User: The target is PTS sugar transporter subunit IIA from a Myxococcota bacterium.

Target sequence: MNLRKVLKKSNICVNLSGKDKPAVLGELLDVIMAGGAVKDRDAAYRALIEREEKMSTGMELGIAIPHARTDAVSDLQVAIGVHPTGIDFNSLDGAPCRIFIMTLAPTGRAGPHIQFIAAMSGIFSDPQKRESILNAKSAGEALSVLL

Starting nanobody, numbered sequentially: QVQLVESGGGLVQAGGSLRLSCAVSGRTSGIYTMGWFRQAPGKEREFVAGIGVRVGYTYVADSAKGRFTISRDNAKNSVYLQMDSLKPEDTALYYCAASNIILFSELPEAEYYSYWGQGTQVTVSS

Predicted starting complex, target first:
Amino acid sequence: MNLRKVLKKSNICVNLSGKDKPAVLGELLDVIMAGGAVKDRDAAYRALIEREEKMSTGMELGIAIPHARTDAVSDLQVAIGVHPTGIDFNSLDGAPCRIFIMTLAPTGRAGPHIQFIAAMSGIFSDPQKRESILNAKSAGEALSVLL
Amino acid sequence: QVQLVESGGGLVQAGGSLRLSCAVSGRTSGIYTMGWFRQAPGKEREFVAGIGVRVGYTYVADSAKGRFTISRDNAKNSVYLQMDSLKPEDTALYYCAASNIILFSELPEAEYYSYWGQGTQVTVSS
């Protein structure tokens, strides 16, 4: 996957401020909304909430991967977020989440979504990369860690 | 790279038990999840059970729930599938699989797994 074609500074927020799951999902969706490729915000948000309710997307290592399949998008849409203090995302290891990888993908198209999450998983398997993203002071600095 | 080698398959009578093992070697530091899948002749491959490598999360498919248990021995770099109360419909080629994707909620989805073993045959006679 060519990350430069998918991930730009406009896809990154280093100062998420939401205090709970619904607020952080909304903030990340609004990062995606700025790109103009989401047909229906309410449908996209509902899909994210519904997916999260089936099973939490708070994983391990302070990482959450909120995602949904929805016809509100025609192709893969992504956002990367950093929450400076972390929030309870009902993660599998019980720790707060500080790094957020959001994807929206159309129904029936899993390939680009999987490729993107695989690339992010590889980057964040390195503890130095996790520390660098958590200390990034701008979207540009965060993008440098990812590319 | 990561290599997965299954063992422990064989012929067993209905009601019996088998324990499958999957030995994991190579660069395992980037592996987040492991799973067992199976494929019977003429059928699509299906998920059986999955486990987080470092977190204690497990997930067992409905068809195997209460009968099969997945576990991991980190010291031996091995994953096990304990299969109890076996039925003829459990007859299949069983594959071990591993994922470099940090997304446990998609454990049943085969396309999330990057590494696959060659499989071990389980045959359950009536």

Advisor: All structures and binding effects here come from computed models, not measurements.

User: The first trial is L103V + F104V, in CDR3. Leu103 packs against target Ile65 and His67, and Phe104 against target Met59, Glu60 and Leu92. What happens?

Advisor: Predicted affinity is lower. Val103 keeps only target Ile65, and Val104 only Leu92. The valines are still hydrophobic, but probably too short to cover this surface.

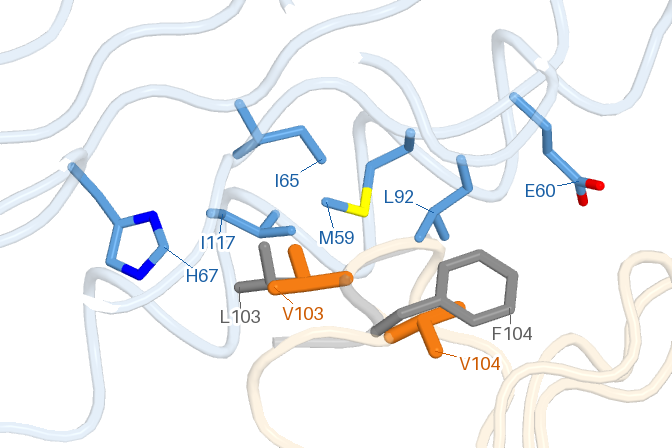
L103V + F104V near target Met59, Glu60, Ile65, His67 and Leu92, with old side chains gray, new ones orange and target residues blue. These views use one predicted model apiece and draw its polar contacts as dashes; the text counts only contacts that most of the models share.

User: What about I101H + Y112R, also in CDR3? Ile101 rests on the target's helical Ile117 and Ala118, while Tyr112 hydrogen-bonds to target His113 and touches Ile114.

Advisor: The calculation disfavors it. The pose shifts, His101 trades target Ile117 for Ser121, and Arg112 finds no lasting partner. Polar replacements may suit these hydrophobic helix contacts poorly.

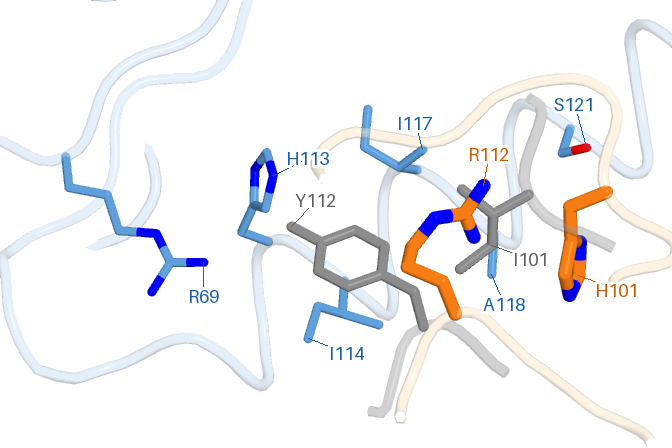
I101H + Y112R near target His113, Ile114, Ile117, Ala118 and Ser121.

User: And L103Q + Y112V, replacing the leucine on target Ile65 and His67 and the tyrosine on His113 and Ile114?

Advisor: It ranks lower. Gln103 retains target Ile65 but loses His67, and Val112 makes no consistent contact. Valine lacks tyrosine's reach and hydroxyl, though either substitution could be responsible.

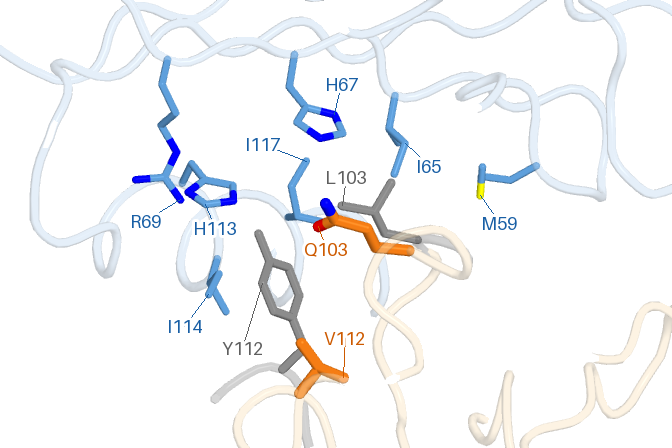
L103Q + Y112V near target Ile65, His67, His113 and Ile114.

User: Next is Y32H + E111F. Tyr32, in CDR1, hydrogen-bonds to the backbone of target Ser121, and Glu111, in CDR3, lies against target Ile114.

Advisor: This is expected to be a weaker binder. Phe111 covers target Ala110 and Ile114, but His32 only grazes Ser121 and Ser125. Binder Ile102 also trades target Met59 and Glu60 for Ile65, so losses elsewhere may outweigh the ring's added packing.

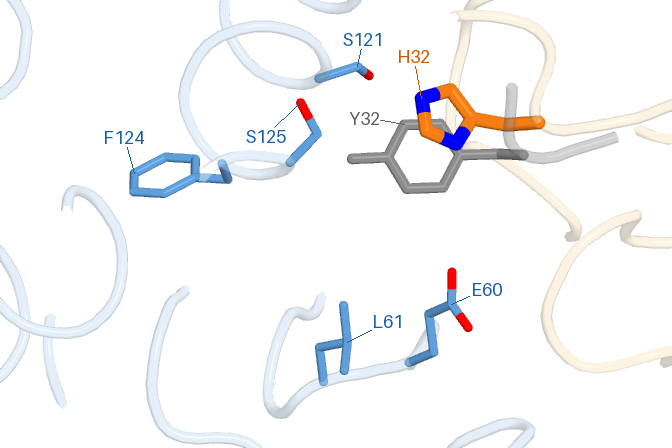
Y32H near target Glu60, Leu61, Ser121 and Ser125.

User: How does Y32W + I101V fare? It changes that same tyrosine and the isoleucine on target Ile117 and Ala118.

Advisor: The ranking is about the same, so the parent sequence stays. Trp32 spreads over target Glu60, Leu61, Ser121, Phe124 and Ser125, and Val101 keeps isoleucine's partners. The broad ring may offset losing both the hydrogen bond and binder Arg54's salt bridge to target Glu60.

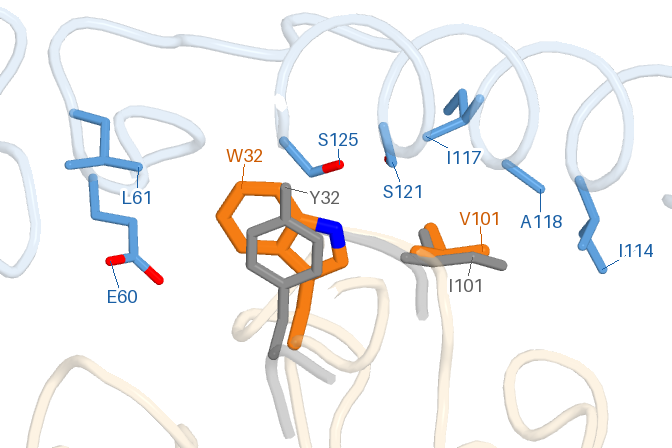
Y32W + I101V near target Glu60, Leu61, Ile117, Ala118, Ser121 and Ser125.

User: Then Y32F + I102L? Tyr32 bonds to target Ser121, as does the backbone of Ile102, whose side chain meets target Met59, Glu60, Ile63 and Ser121.

Advisor: Predicted affinity is essentially unchanged, and neither substitution is kept. Phe32 rests on target Ser121 and Ser125, suggesting the hydroxyl is dispensable. Leu102, similar in bulk to isoleucine, preserves the backbone bond and packs against target Met59, Glu60, Ile63 and Ile65.

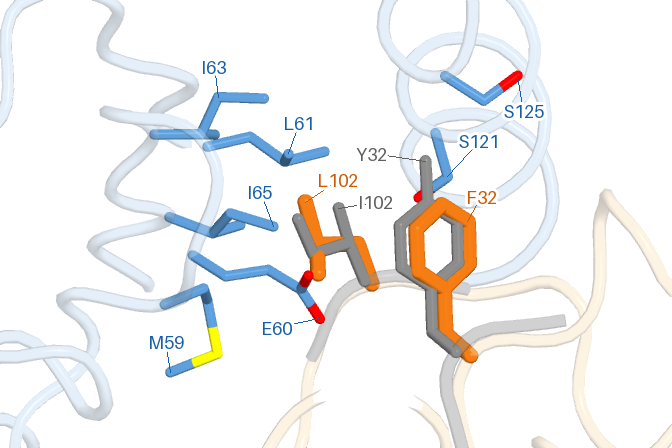
Y32F + I102L near target Met59, Glu60, Ile63, Ile65, Ser121 and Ser125.

User: What of R54V + I102K? Arg54, in CDR2, pairs with target Glu60, and Ile102 sits among target Met59, Glu60, Ile63 and Ser121.

Advisor: It ranks far lower. The modelled pose is too uncertain to read contacts from. Placing a charge in a largely hydrophobic site is a plausible cause, but removing the arginine may matter too.

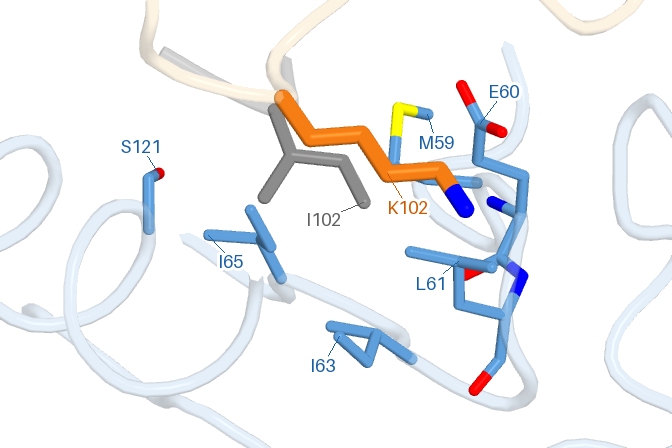
I102K laid onto the parent sequence's pose, near target Met59, Glu60, Ile63 and Ser121.

User: And I102P + F104H? Both old residues touch target Met59 and Glu60, with Ile102 also bonding to Ser121 and Phe104 reaching Leu92.

Advisor: The pair is predicted to destabilize the complex greatly. In a shifted pose, Pro102 touches target Met59 and Ile65, and His104 only Met55. Proline has no backbone NH to donate, which may explain the lost Ser121 bond. Binder Glu106 also switches its salt bridge from target Arg51 to Arg69.

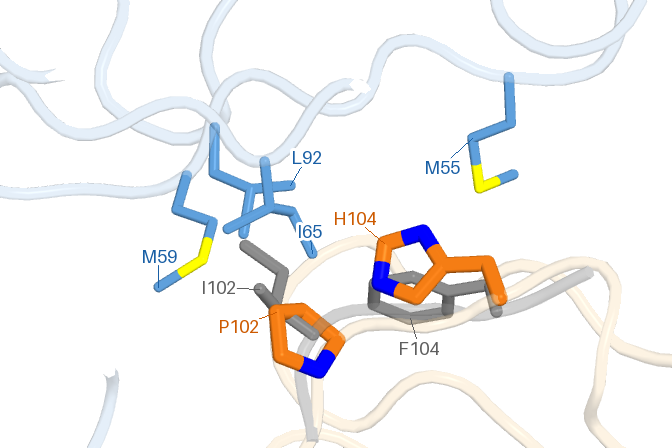
I102P + F104H near target Met55, Met59, Ile65 and Leu92, with the old binder laid onto the new pose.

User: Next is Y57A + I101L. Tyr57, in CDR2, lies on target loop residues Met55 and Leu92, and Ile101 on target Ile117 and Ala118.

Advisor: The calculation favors this, and it becomes the parent sequence. Ala57 just brushes target Leu92, while Leu101 keeps the same helix contacts. Binder Ser105 gains a backbone hydrogen bond to target Arg51, and binder Tyr112 adds packing on His113, although binder Phe104 leaves Met59 and Glu60. CDR3 may be settling more comfortably, but neither substitution can be credited alone.

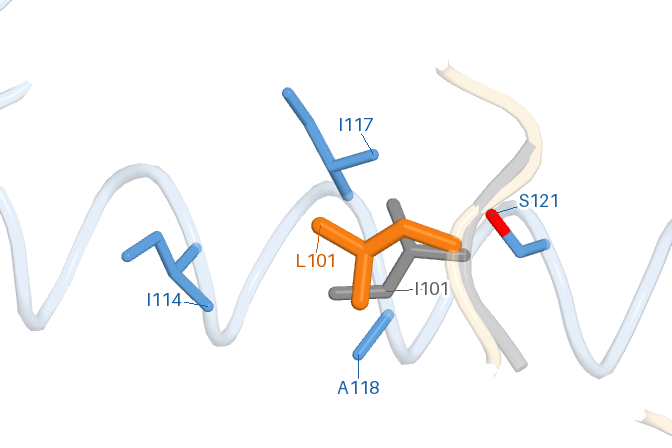
I101L near target Ile114, Ile117, Ala118 and Ser121.

User: What does E106T + Y112H do? Glu106, in CDR3, forms a salt bridge with target Arg51 and a hydrogen bond with His67 on a strand. Tyr112 holds target His113 and Ile114.

Advisor: Predicted affinity is much lower. His112 still bonds to target His113 and touches Ile114, but Thr106 has no stable partner and the pose moves. Short, neutral threonine probably cannot replace the carboxylate as an anchor, though the histidine may contribute.

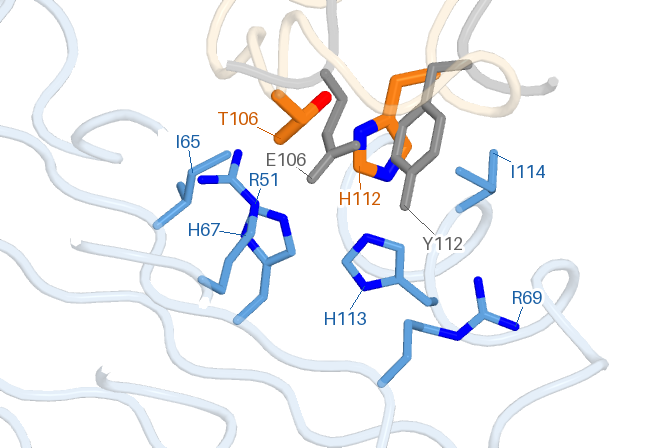
E106T + Y112H near target Arg51, His67, His113 and Ile114.

User: And R54L alone, replacing the arginine paired with target Glu60?

Advisor: It is strongly disfavored by the calculation. Leu54 lies against target Ser125 instead, binder Val55 leaves target Leu92, and binder Ile102 loses Glu60 and Ile63. Since Y32W + I101V lost the salt bridge without an overall penalty, this wider rearrangement may matter more than the charge pair.

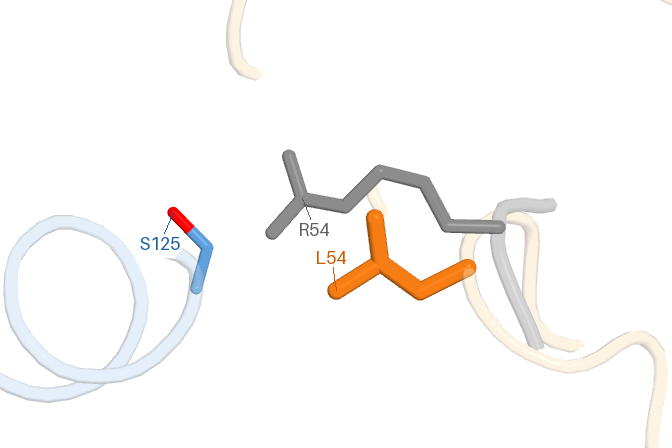
R54L near target Ser125, with the old binder laid onto the new pose.

User: How about F104M + Y112I? Phe104 now touches only target Leu92, and Tyr112 contacts target His113 and Ile114.

Advisor: A much weaker binder is expected. The pose shifts, Met104 meets target Met55 instead of Leu92, and Ile112 keeps only Ile114. Hydrophobicity alone seems insufficient to replace the two rings.

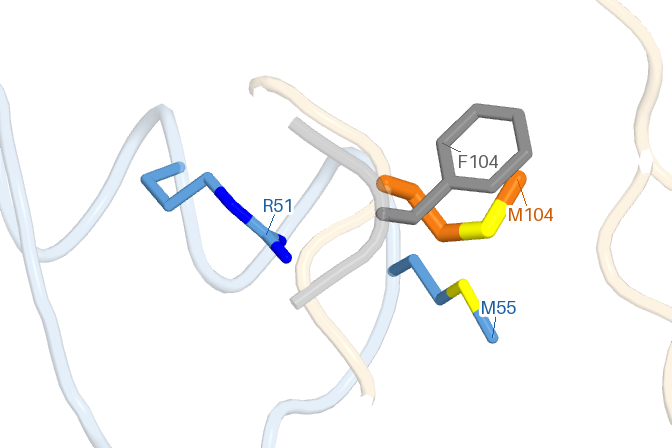
F104M near target Arg51 and Met55, with the old binder laid onto the new pose.

User: Then I102F + Y112F, changing the residues that hydrogen-bond to target Ser121 and His113?

Advisor: This ranks far below the parent sequence. Phe102 loses the backbone bond and target Met59, moving toward Leu61, Phe124 and Ser125, while Phe112 keeps only Ile114. Binder Leu103 takes over the Ser121 bond, suggesting that the bulkier residue at 102 displaces the loop.

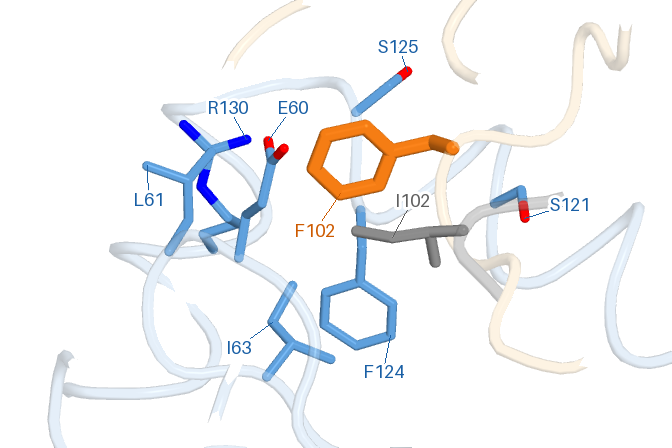
I102F near target Leu61, Ile63, Ser121, Phe124 and Ser125.

User: What about G52S + E111I? Gly52, in CDR2, has no regular target contact. Glu111 touches target Ile114 and, in this parent sequence, forms a salt bridge with Arg69.

Advisor: Predicted affinity is higher, and both substitutions carry forward. Ile111 stays on target Ile114 without the salt bridge, and Ser52 lightly touches Glu60 and Leu92. Binder Val55, Ala57 and Ile102 gain packing on target Asp93, Leu92 and Ile65, respectively. Isoleucine may suit its hydrophobic neighbor, or serine may steady CDR2.

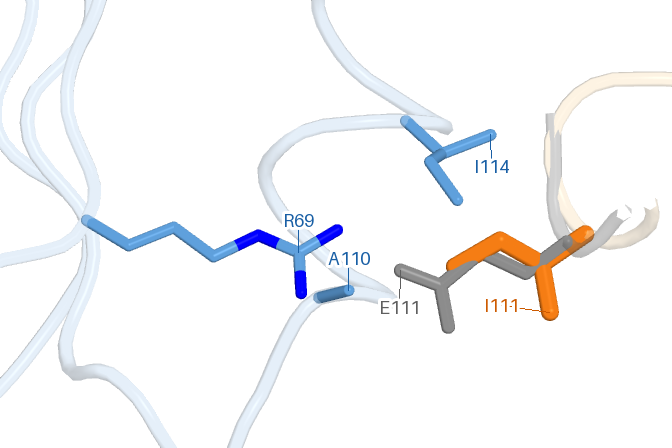
E111I near target Arg69, Ala110 and Ile114.

User: And Y112F by itself? Tyr112 now hydrogen-bonds to target Arg69 and His113, and packs against His113 and Ile114.

Advisor: It is predicted to destabilize the complex. Phe112 retains only target Ile114. Since just the hydroxyl is removed, its hydrogen bonding probably matters.

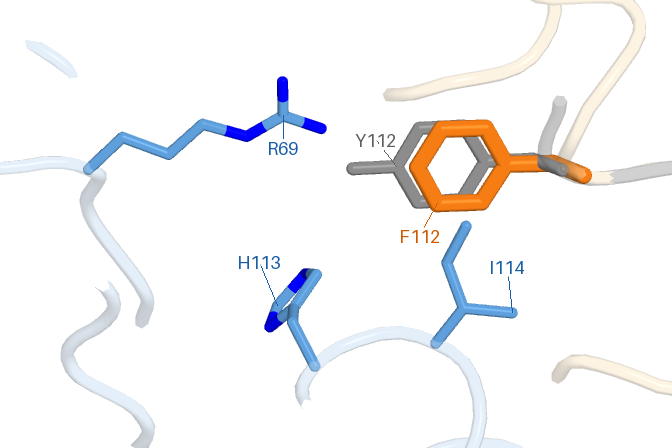
Y112F near target Arg69, His113 and Ile114.

User: What happens with S52T, where serine skims target Glu60 and Leu92?

Advisor: It ranks lower. Thr52 grazes only target Leu92, and binder Ala57 loses its packing there. The extra methyl may crowd CDR2, though such faint contacts explain little.

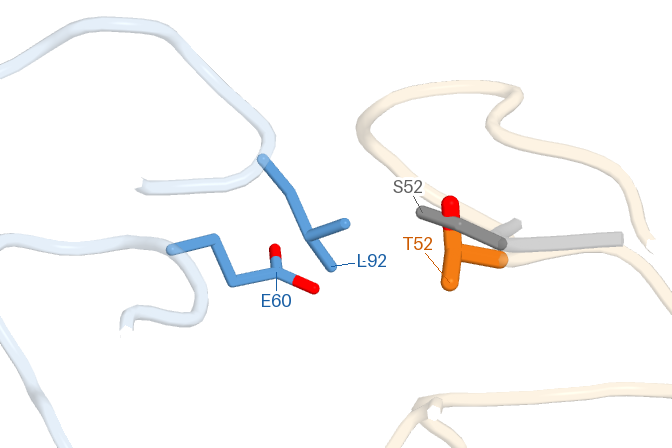
S52T near target Glu60 and Leu92.

User: And Y112T, replacing the tyrosine that contacts target Arg69, His113 and Ile114?

Advisor: The calculation disfavors it. Thr112 hardly reaches target Ile114 and makes neither hydrogen bond. A hydroxyl apparently needs the long ring to position it.

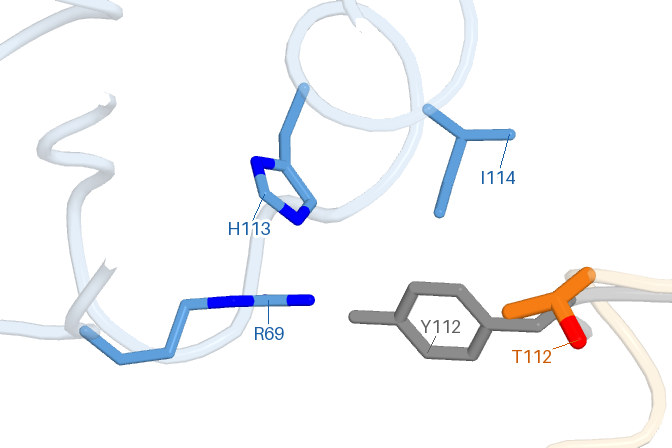
Y112T near target Arg69, His113 and Ile114.

User: What about L107V? Leu107, in CDR3, has no persistent target contact.

Advisor: It is expected to be a stronger binder and becomes the parent sequence. Val107 and binder Tyr59 now pack against target Met55, and binder Ser105 against Thr57. The smaller side chain may let the binder settle onto this target loop. That apparently outweighs losing binder Tyr32's bond to target Ser121 and the contacts of binder Arg54 and Ile102 with Glu60.

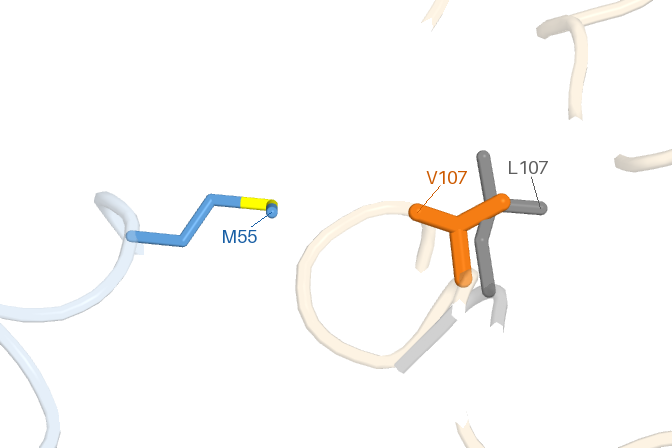
L107V near target Met55.

User: Which design is best overall?

Advisor: The one carrying G52S + Y57A + I101L + L107V + E111I, which ranks far above the start and has a confidently predicted interface.

Final sequence: QVQLVESGGGLVQAGGSLRLSCAVSGRTSGIYTMGWFRQAPGKEREFVAGISVRVGATYVADSAKGRFTISRDNAKNSVYLQMDSLKPEDTALYYCAASNLILFSEVPEAIYYSYWGQGTQVTVSS

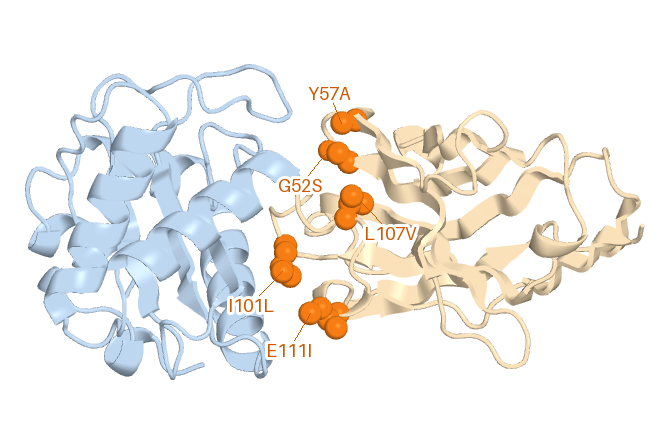
The final complex, with the target pale blue, the binder pale orange and side chains differing from the start as orange spheres.

User: What does this target want from a binder?

Advisor: The predictions favor a largely hydrophobic CDR3 with precise polar anchors. Aliphatic side chains suit binder position 101 on target Ile117 and Ala118, 102 on Met59 with its backbone bonded to Ser121, and 111 on Ile114. The best design keeps Leu103 on target Ile65 and Ile117, Phe104 on Leu92, and compact Val107 on Met55.

For anchors, the models favor binder Ser105 and Glu106 facing target Arg51, with Glu106 also reaching His67, and Tyr112 on target His113 and Ile114. Outside CDR3, they accept a large aromatic at binder position 32 and favor small residues at 52 and 57. Arg54 is worth retaining, even though its salt bridge is absent from the final model.

The predictions argue against leucine at 54, threonine at 52 and replacing Tyr112. On evidence from paired substitutions only, they also discourage lysine, proline or phenylalanine at 102, and replacing Leu103, Phe104 or Glu106.